The target was a SnoaL-like domain-containing protein with this sequence: MAQSLATQEIASLKSNLVTLEDVRGLAKDMENGNMKRVFEECIDENVEWTFSPPADGTLGKTHPLAGVYTSRDQVLNEALAPFHARFTERWLKFETMDIFFQPSQMNDPSEHHLTKATLQMKGSAVLKKNGQNWCTHSVYIMHFDNQTKKVVKIMAYHDTAAINQVFED

The starting binder was a 118-residue nanobody: QVQLQESGGGLVQAGGSLRLSCAASAALSRSTVMGWYRQAPGKERAAAAAATSSGTTFAADSVKGRFTISRDNAKNTVYLQMNSLKPEDTAVYYCAARDIFDPDKDYWGQGTQVTVSS

Here is the predicted structure of the unmutated complex.
Amino acid sequence: MAQSLATQEIASLKSNLVTLEDVRGLAKDMENGNMKRVFEECIDENVEWTFSPPADGTLGKTHPLAGVYTSRDQVLNEALAPFHARFTERWLKFETMDIFFQPSQMNDPSEHHLTKATLQMKGSAVLKKNGQNWCTHSVYIMHFDNQTKKVVKIMAYHDTAAINQVFED
Amino acid sequence: QVQLQESGGGLVQAGGSLRLSCAASAALSRSTVMGWYRQAPGKERAAAAAATSSGTTFAADSVKGRFTISRDNAKNTVYLQMNSLKPEDTAVYYCAARDIFDPDKDYWGQGTQVTVSS
Repeated sequence: MAQSLATQEIASLKSNLVTLEDVRGLAKDMENGNMKRVFEECIDENVEWTFSPPADGTLGKTHPLAGVYTSRDQVLNEALAPFHARFTERWLKFETMDIFFQPSQMNDPSEHHLTKATLQMKGSAVLKKNGQNWCTHSVYIMHFDNQTKKVVKIMAYHDTAAINQVFED
Repeated sequence: QVQLQESGGGLVQAGGSLRLSCAASAALSRSTVMGWYRQAPGKERAAAAAATSSGTTFAADSVKGRFTISRDNAKNTVYLQMNSLKPEDTAVYYCAARDIFDPDKDYWGQGTQVTVSS
């Protein structure tokens, strides 16, 4: 039975797409503490990484991580390194709470090069300053480039009170 | 095994300046943050300032505007310019080179005394 040319073209476009299985793999690497692999293999060098809220411009009043970081090295060195230095662990222990996968974006020609997914994560660690258990829930809205399969945009939402607690003396 | 050599500590009057240097004995990974920690008498060791391999810097609120950190990757060296020194800055200052991902790649210097009088 012959397939239409349009059907074959749609199938070909979908073969290059980031899948839910790819996103689950990223989340699994985070859960296993494979953060070097996550940053080196899954995050684009020129990622745009936002810790909300960027629009207020009042970084010190909202929380110390807030802002827009325009490269993998910038977010690692300006935000994540000083944040993680406050815990006895090198990185938070991650647990995946849910994944929201957005395949509907594949029908928009202006965004067919992207796949979007949202990771709801729980992060926990022990604070160096007082030895107390610390925990937060976070939402990471991620844009994946379908050709490279790397994350090119991240919008991160955190419990800002929990973040401020990490940096308070 | 990487070794860190600190220099530049000493005695200085309040309001004065000192410049600390710390050289690593070997090249460090691009994921290594170099910086300075300080430990005042009877206190726990606390971060003062740090510089990443890309040249981004960050500092504790207590020293912002007074301490400036810089890093020369070609020489594996980090510098701490300390201005407007106060008696509460008196401490042993430790250089550290810490990998962002791997705690087994953390290196510490022996410490250098900074004493700020009057």

The site combined target helices with a loop carrying Arg90 and Trp91. From the binder's CDR3, Ile100 and Phe101 lay against a largely hydrophobic patch that included target Met35, Phe39, Leu76 and Trp91, while CDR2 met target Asn77 and Pro82. All structures and binding effects here are computed estimates that would need confirming by experiment.

The D106N variant, in CDR3, was predicted to bind more weakly than its parent, the starting design. Asp106 had formed a salt bridge with target Arg90, and the variant could not be placed reliably. Asparagine keeps the size but drops the charge, suggesting that the charge mattered.

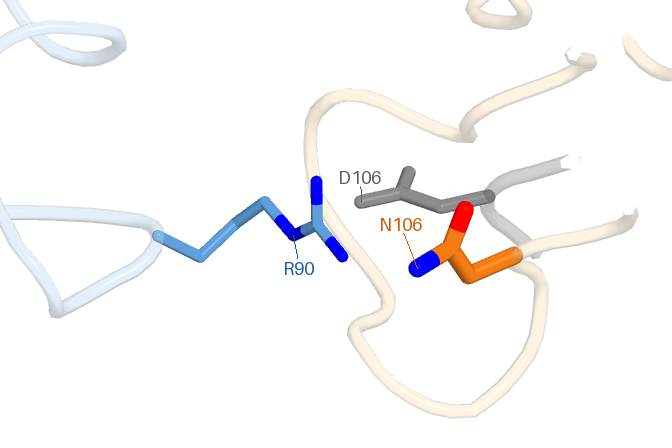
D106N is shown beside target Arg90, with the old side chain in gray, the new one in orange and the target in blue. Throughout, dashed lines are the polar contacts of just the one model drawn; the discussion ignores those that don't recur across predictions.

With R98F, also in CDR3, the modelled interaction lost strength against the parent. Arg98 had sat near another positive charge, target Arg90, so removing it might have eased a repulsion. No dependable pose emerged, however, leaving no contacts to explain the loss.

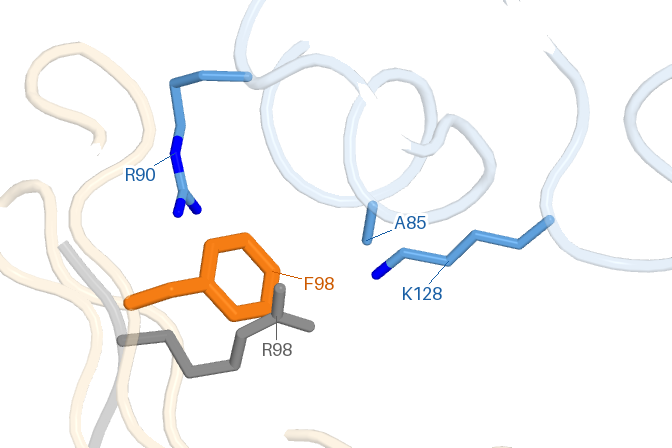
R98F is shown with target Ala85, Arg90 and Lys128.

The prediction placed R30S+T56N far above the parent, and this variant became the new parent. In CDR1, Arg30 had made no stable contact, whereas Ser30 grazed target Asn77. In CDR2, Thr56 had only brushed target Glu78, whereas Asn56 rested against target Pro82 and hydrogen-bonded to Arg86, a good partner for an amide oxygen.

The nanobody also shifted. Its Val33 reached target Ala85, framework Ala47 reached target Lys128, and Ser54 hydrogen-bonded to the backbone of target Asn77, which binder Thr52 no longer touched. Neither mutation was tested alone, so the credit belongs to the pair.

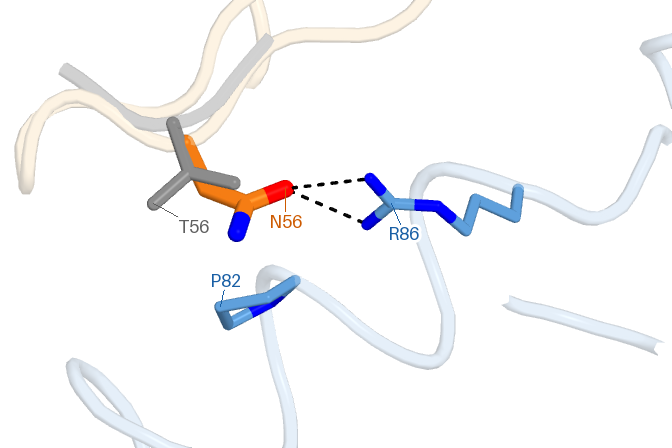
T56N is shown with target Pro82 and Arg86, with the old binder laid onto the new pose.

For S54R, in CDR2, computed binding was far weaker than the parent's. Arg54 formed a salt bridge with target Glu45 in place of serine's hydrogen bond to the target Asn77 backbone. A small polar group close to the helix apparently served better than a long, flexible one reaching elsewhere.

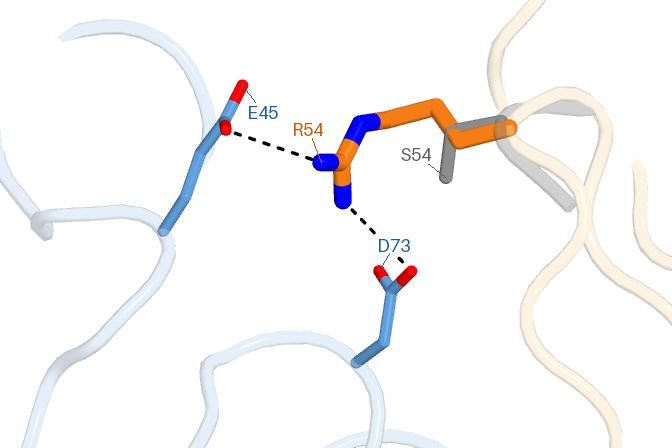
S54R is shown with target Glu45 and Asp73, with the old binder laid onto the new pose.

The F58Q+F101M variant roughly kept the parent's predicted strength and was not carried forward. In CDR2, Phe58 had touched target Ala85, Arg86 and Lys128; glutamine stayed against Arg86 and hydrogen-bonded to the Ala85 backbone. In CDR3, Met101 retained phenylalanine's contacts with target Lys36, Phe39 and Leu76, but not Met35 or Trp91. Binder Arg98 and Ile100 picked up target Arg90 and Leu80, respectively, so gains and losses may have cancelled.

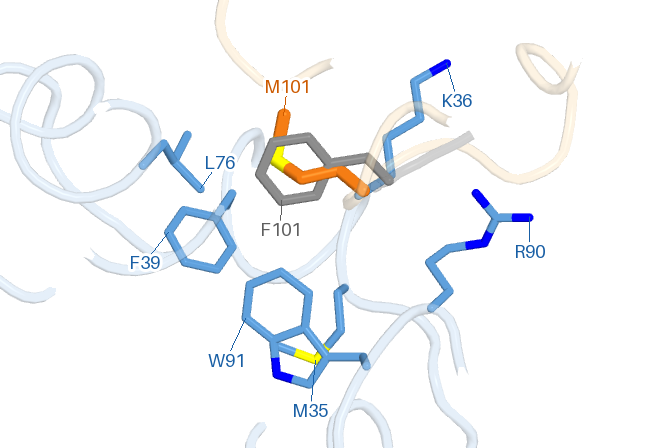
F101M is shown with target Met35, Lys36, Phe39, Leu76, Arg90 and Trp91.

Modelling put T57E+D102W far below the parent. CDR2 residue 57 kept its hydrogen bond to target Arg86, made through the binder's backbone. In CDR3, Trp102 lay against target Lys36 and Glu40 but gave up aspartate's salt bridge to Lys36. That loss is a plausible cause, although the two mutations' effects could not be separated.

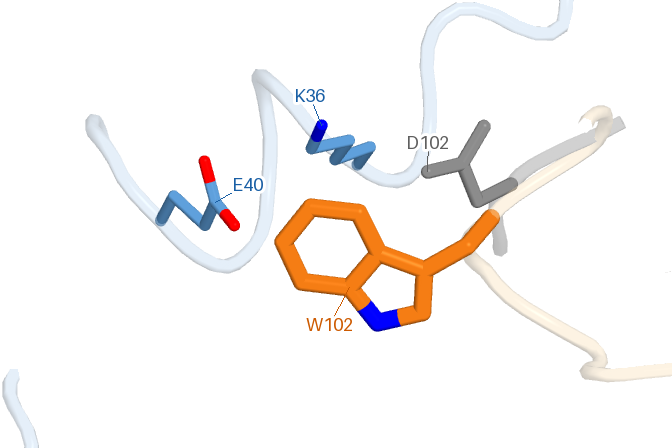
D102W is shown with target Lys36 and Glu40.

Binding of the F58W variant was expected to be much weaker than the parent's. Like phenylalanine, Trp58 touched target Arg86 and Lys128, and it also reached Lys129 and hydrogen-bonded to the Ala85 backbone. These contacts did not explain the drop, though the larger ring may have fitted awkwardly.

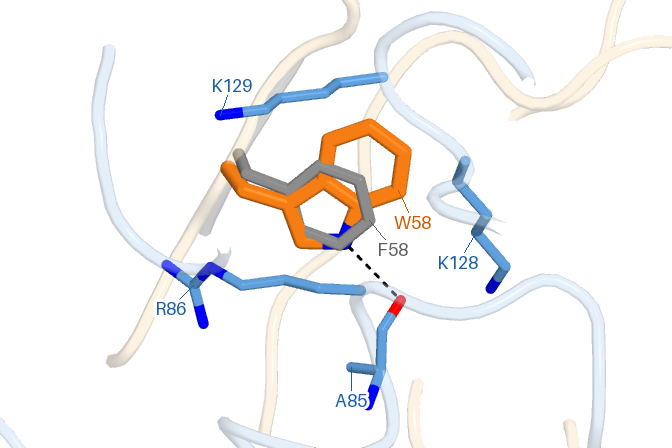
F58W is shown with target Ala85, Arg86, Lys128 and Lys129.

With D99W, in CDR3, the computed interaction lost a great deal of strength. Both residues made the same backbone hydrogen bond to target Arg90, so the contacts offered no explanation. Aspartate may have helped to maintain the shape of the binder's loop.

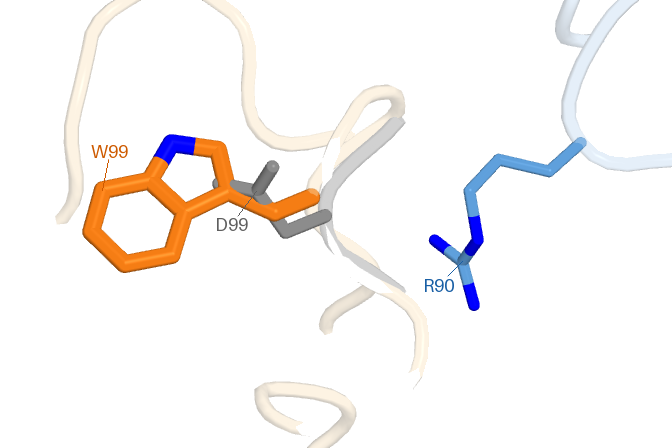
D99W is shown with target Arg90.

The calculation ranked T52S, in CDR2, below the parent. Thr52 had leaned on target Pro82; Ser52 touched both Ala81 and Pro82, and binder Arg98 gained contact with target Arg90. The added contacts did not account for the result, but threonine's extra methyl group may have given a snugger fit.

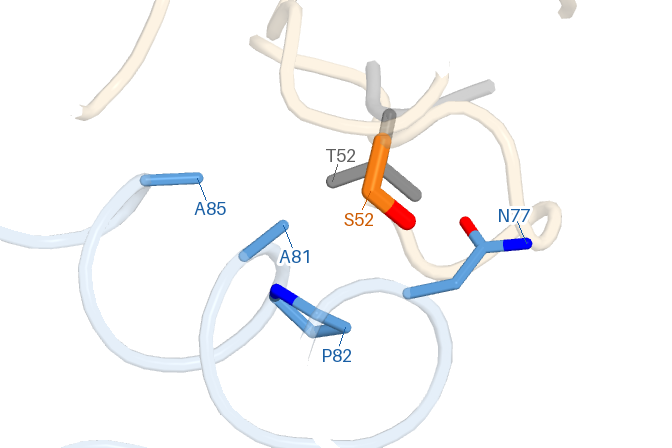
T52S is shown with target Asn77, Ala81, Pro82 and Ala85.

The S31W variant, in CDR1, was predicted to bind far more weakly than the parent. Ser31 had only skimmed target Leu76, while tryptophan pressed against both Leu76 and Glu40. The pose shifted, undoing the contacts that binder Val33, Ala47 and Ser54 had gained earlier. Binder Thr52 returned to target Asn77, and binder Lys105 approached the like-charged target Lys36. The bulky ring seemed to fit only by displacing the nanobody.

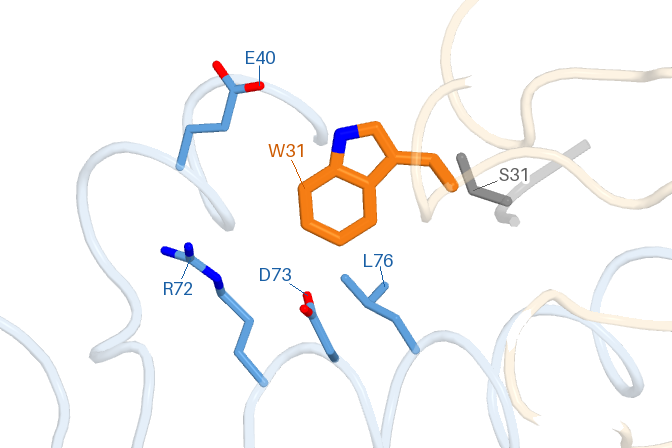
S31W is shown with target Glu40, Arg72, Asp73 and Leu76.

With S31L, the modelled interaction gained strength, and this variant became the parent. Leu31 turned serine's glancing contact into packing against target Leu76 and Asn77. Binder Arg98 also settled against target Arg90 and hydrogen-bonded to the backbones of target Phe87 and Glu89. A medium-sized hydrophobic side chain apparently filled space that serine left open and tryptophan overfilled.

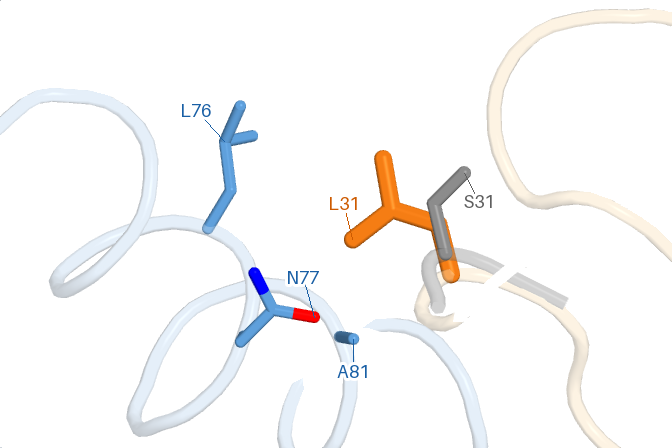
S31L is shown with target Leu76, Asn77 and Ala81.

The prediction placed S30N about level with the parent, which was retained. Ser30 by then hydrogen-bonded to target Asn77, which Asn30 scarcely reached. Binder Ser53 gained a hydrogen bond to that same residue and binder Ser54 moved against it, perhaps compensating.

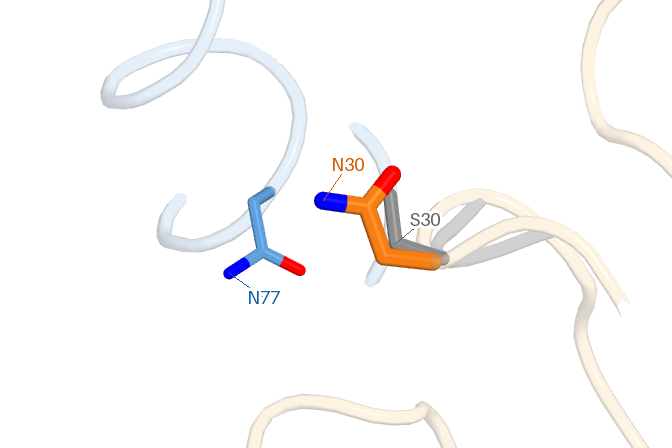
S30N is shown with target Asn77.

For D99E, computed binding was far weaker than the parent's. Asp99 had bonded through its backbone to target Arg90, whereas the variant had no trustworthy pose. Glutamate keeps the charge and adds just one methylene group, so this result, together with D99W, suggested a need for aspartate's particular geometry.

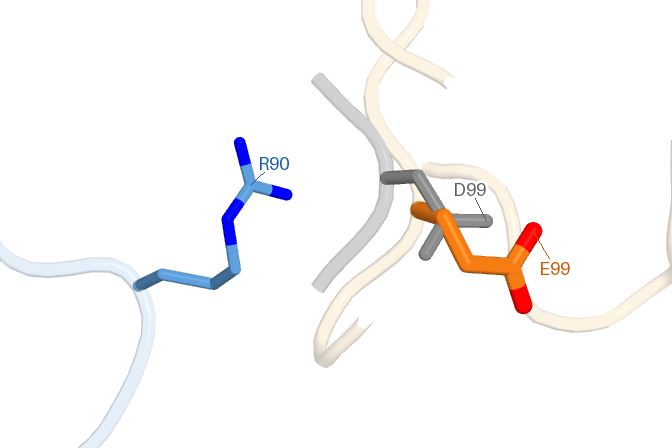
D99E is shown with target Arg90.

The F101L variant gained predicted strength over the parent and replaced it. Leu101 preserved phenylalanine's contacts with target Met35, Lys36, Phe39, Leu76 and Trp91, while neighbouring binder Asp102 added a backbone hydrogen bond to target Arg90. Compact, branched leucine may have let the loop settle while still covering the patch, which methionine had covered only partly.

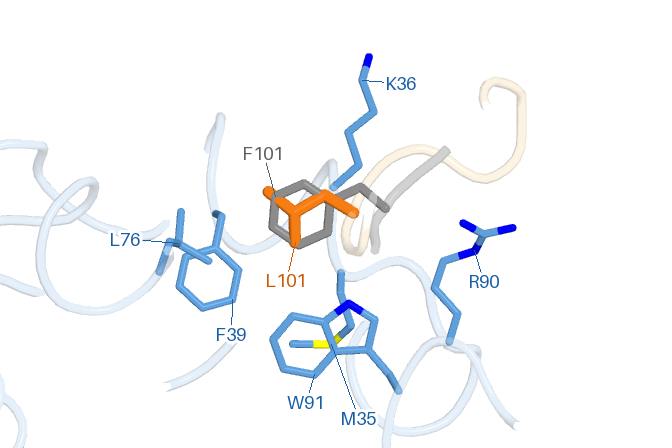
F101L is shown with target Met35, Lys36, Phe39, Leu76, Arg90 and Trp91.

Modelling placed F58L far below the parent. Leu58 touched target Pro82 instead of Ala85, Arg86 and Lys128, and binder Val33 also lost target Ala85. In CDR1, Ser30 and Leu31 turned toward target Asp73, trading their earlier contacts with target Asn77 for a bond from the Ser30 backbone. The exchange that had suited position 101 seemed here to remove a support for the wider interface.

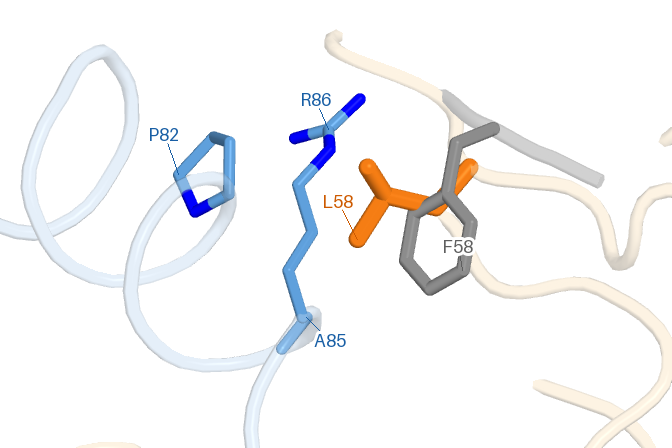
F58L is shown with target Pro82, Ala85 and Arg86, with the old binder laid onto the new pose.

The D102Y variant was expected to bind more weakly than the parent. Tyr102 stayed against target Lys36 and added packing and a hydrogen bond with Glu40. However, aspartate's backbone bond to target Arg90 disappeared, as did the bond from binder Arg98 to the target Glu89 backbone. Holding the target loop appeared to matter more than reaching Glu40.

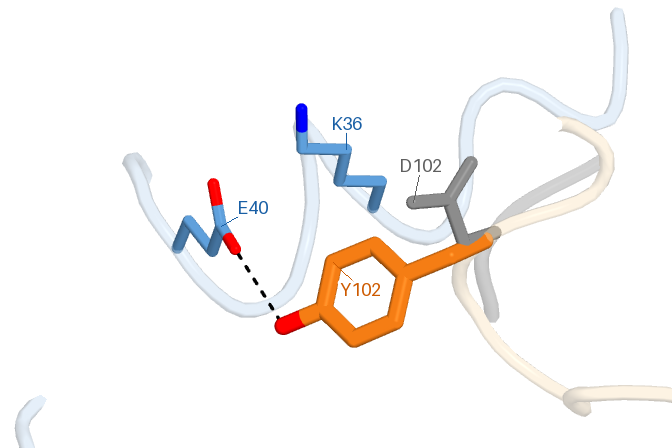
D102Y is shown with target Lys36 and Glu40.

The best design overall was R30S+S31L+T56N+F101L, which had a confidently modelled interface and was predicted to bind far better than the start. Its sequence was: QVQLQESGGGLVQAGGSLRLSCAASAALSSLTVMGWYRQAPGKERAAAAAATSSGNTFAADSVKGRFTISRDNAKNTVYLQMNSLKPEDTAVYYCAARDILDPDKDYWGQGTQVTVSS

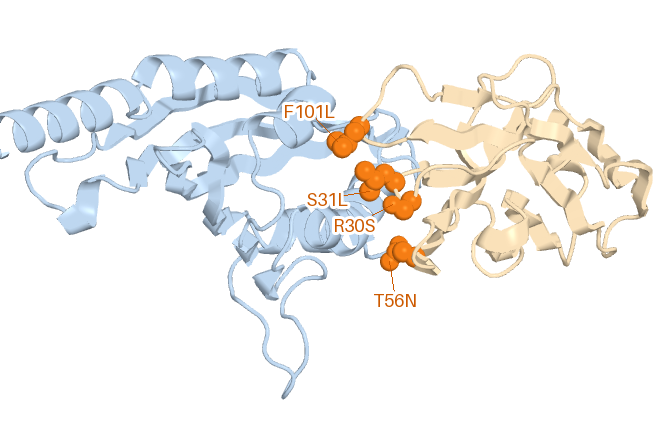
The final complex is shown with the target in pale blue, the binder in pale orange and the side chains that differ from the start as orange spheres.

Against this target, the predictions favored moderately sized hydrophobic side chains around target Leu76 and Trp91, supplied by binder Leu31, Leu101 and the unchanged Ile100. Along the target helix from Asn77 to Arg86, they favored a binder with small polar residues at 30 and 54, threonine at 52 and phenylalanine at 58, plus asparagine at 56, which was introduced only alongside Ser30. For the target's Arg90 loop, they favored keeping binder Arg98, Asp99, Asp102 and Asp106, which together provided backbone hydrogen bonds and a salt bridge.

The predictions argued against tryptophan at binder position 31, arginine at 54, tryptophan or leucine at 58, and aromatic rings at 98, 99 or 102. Even conservative changes to Asp99 and Asp106 were disfavored, and a new contact with target Glu40 or Glu45 never made up for what was lost with it.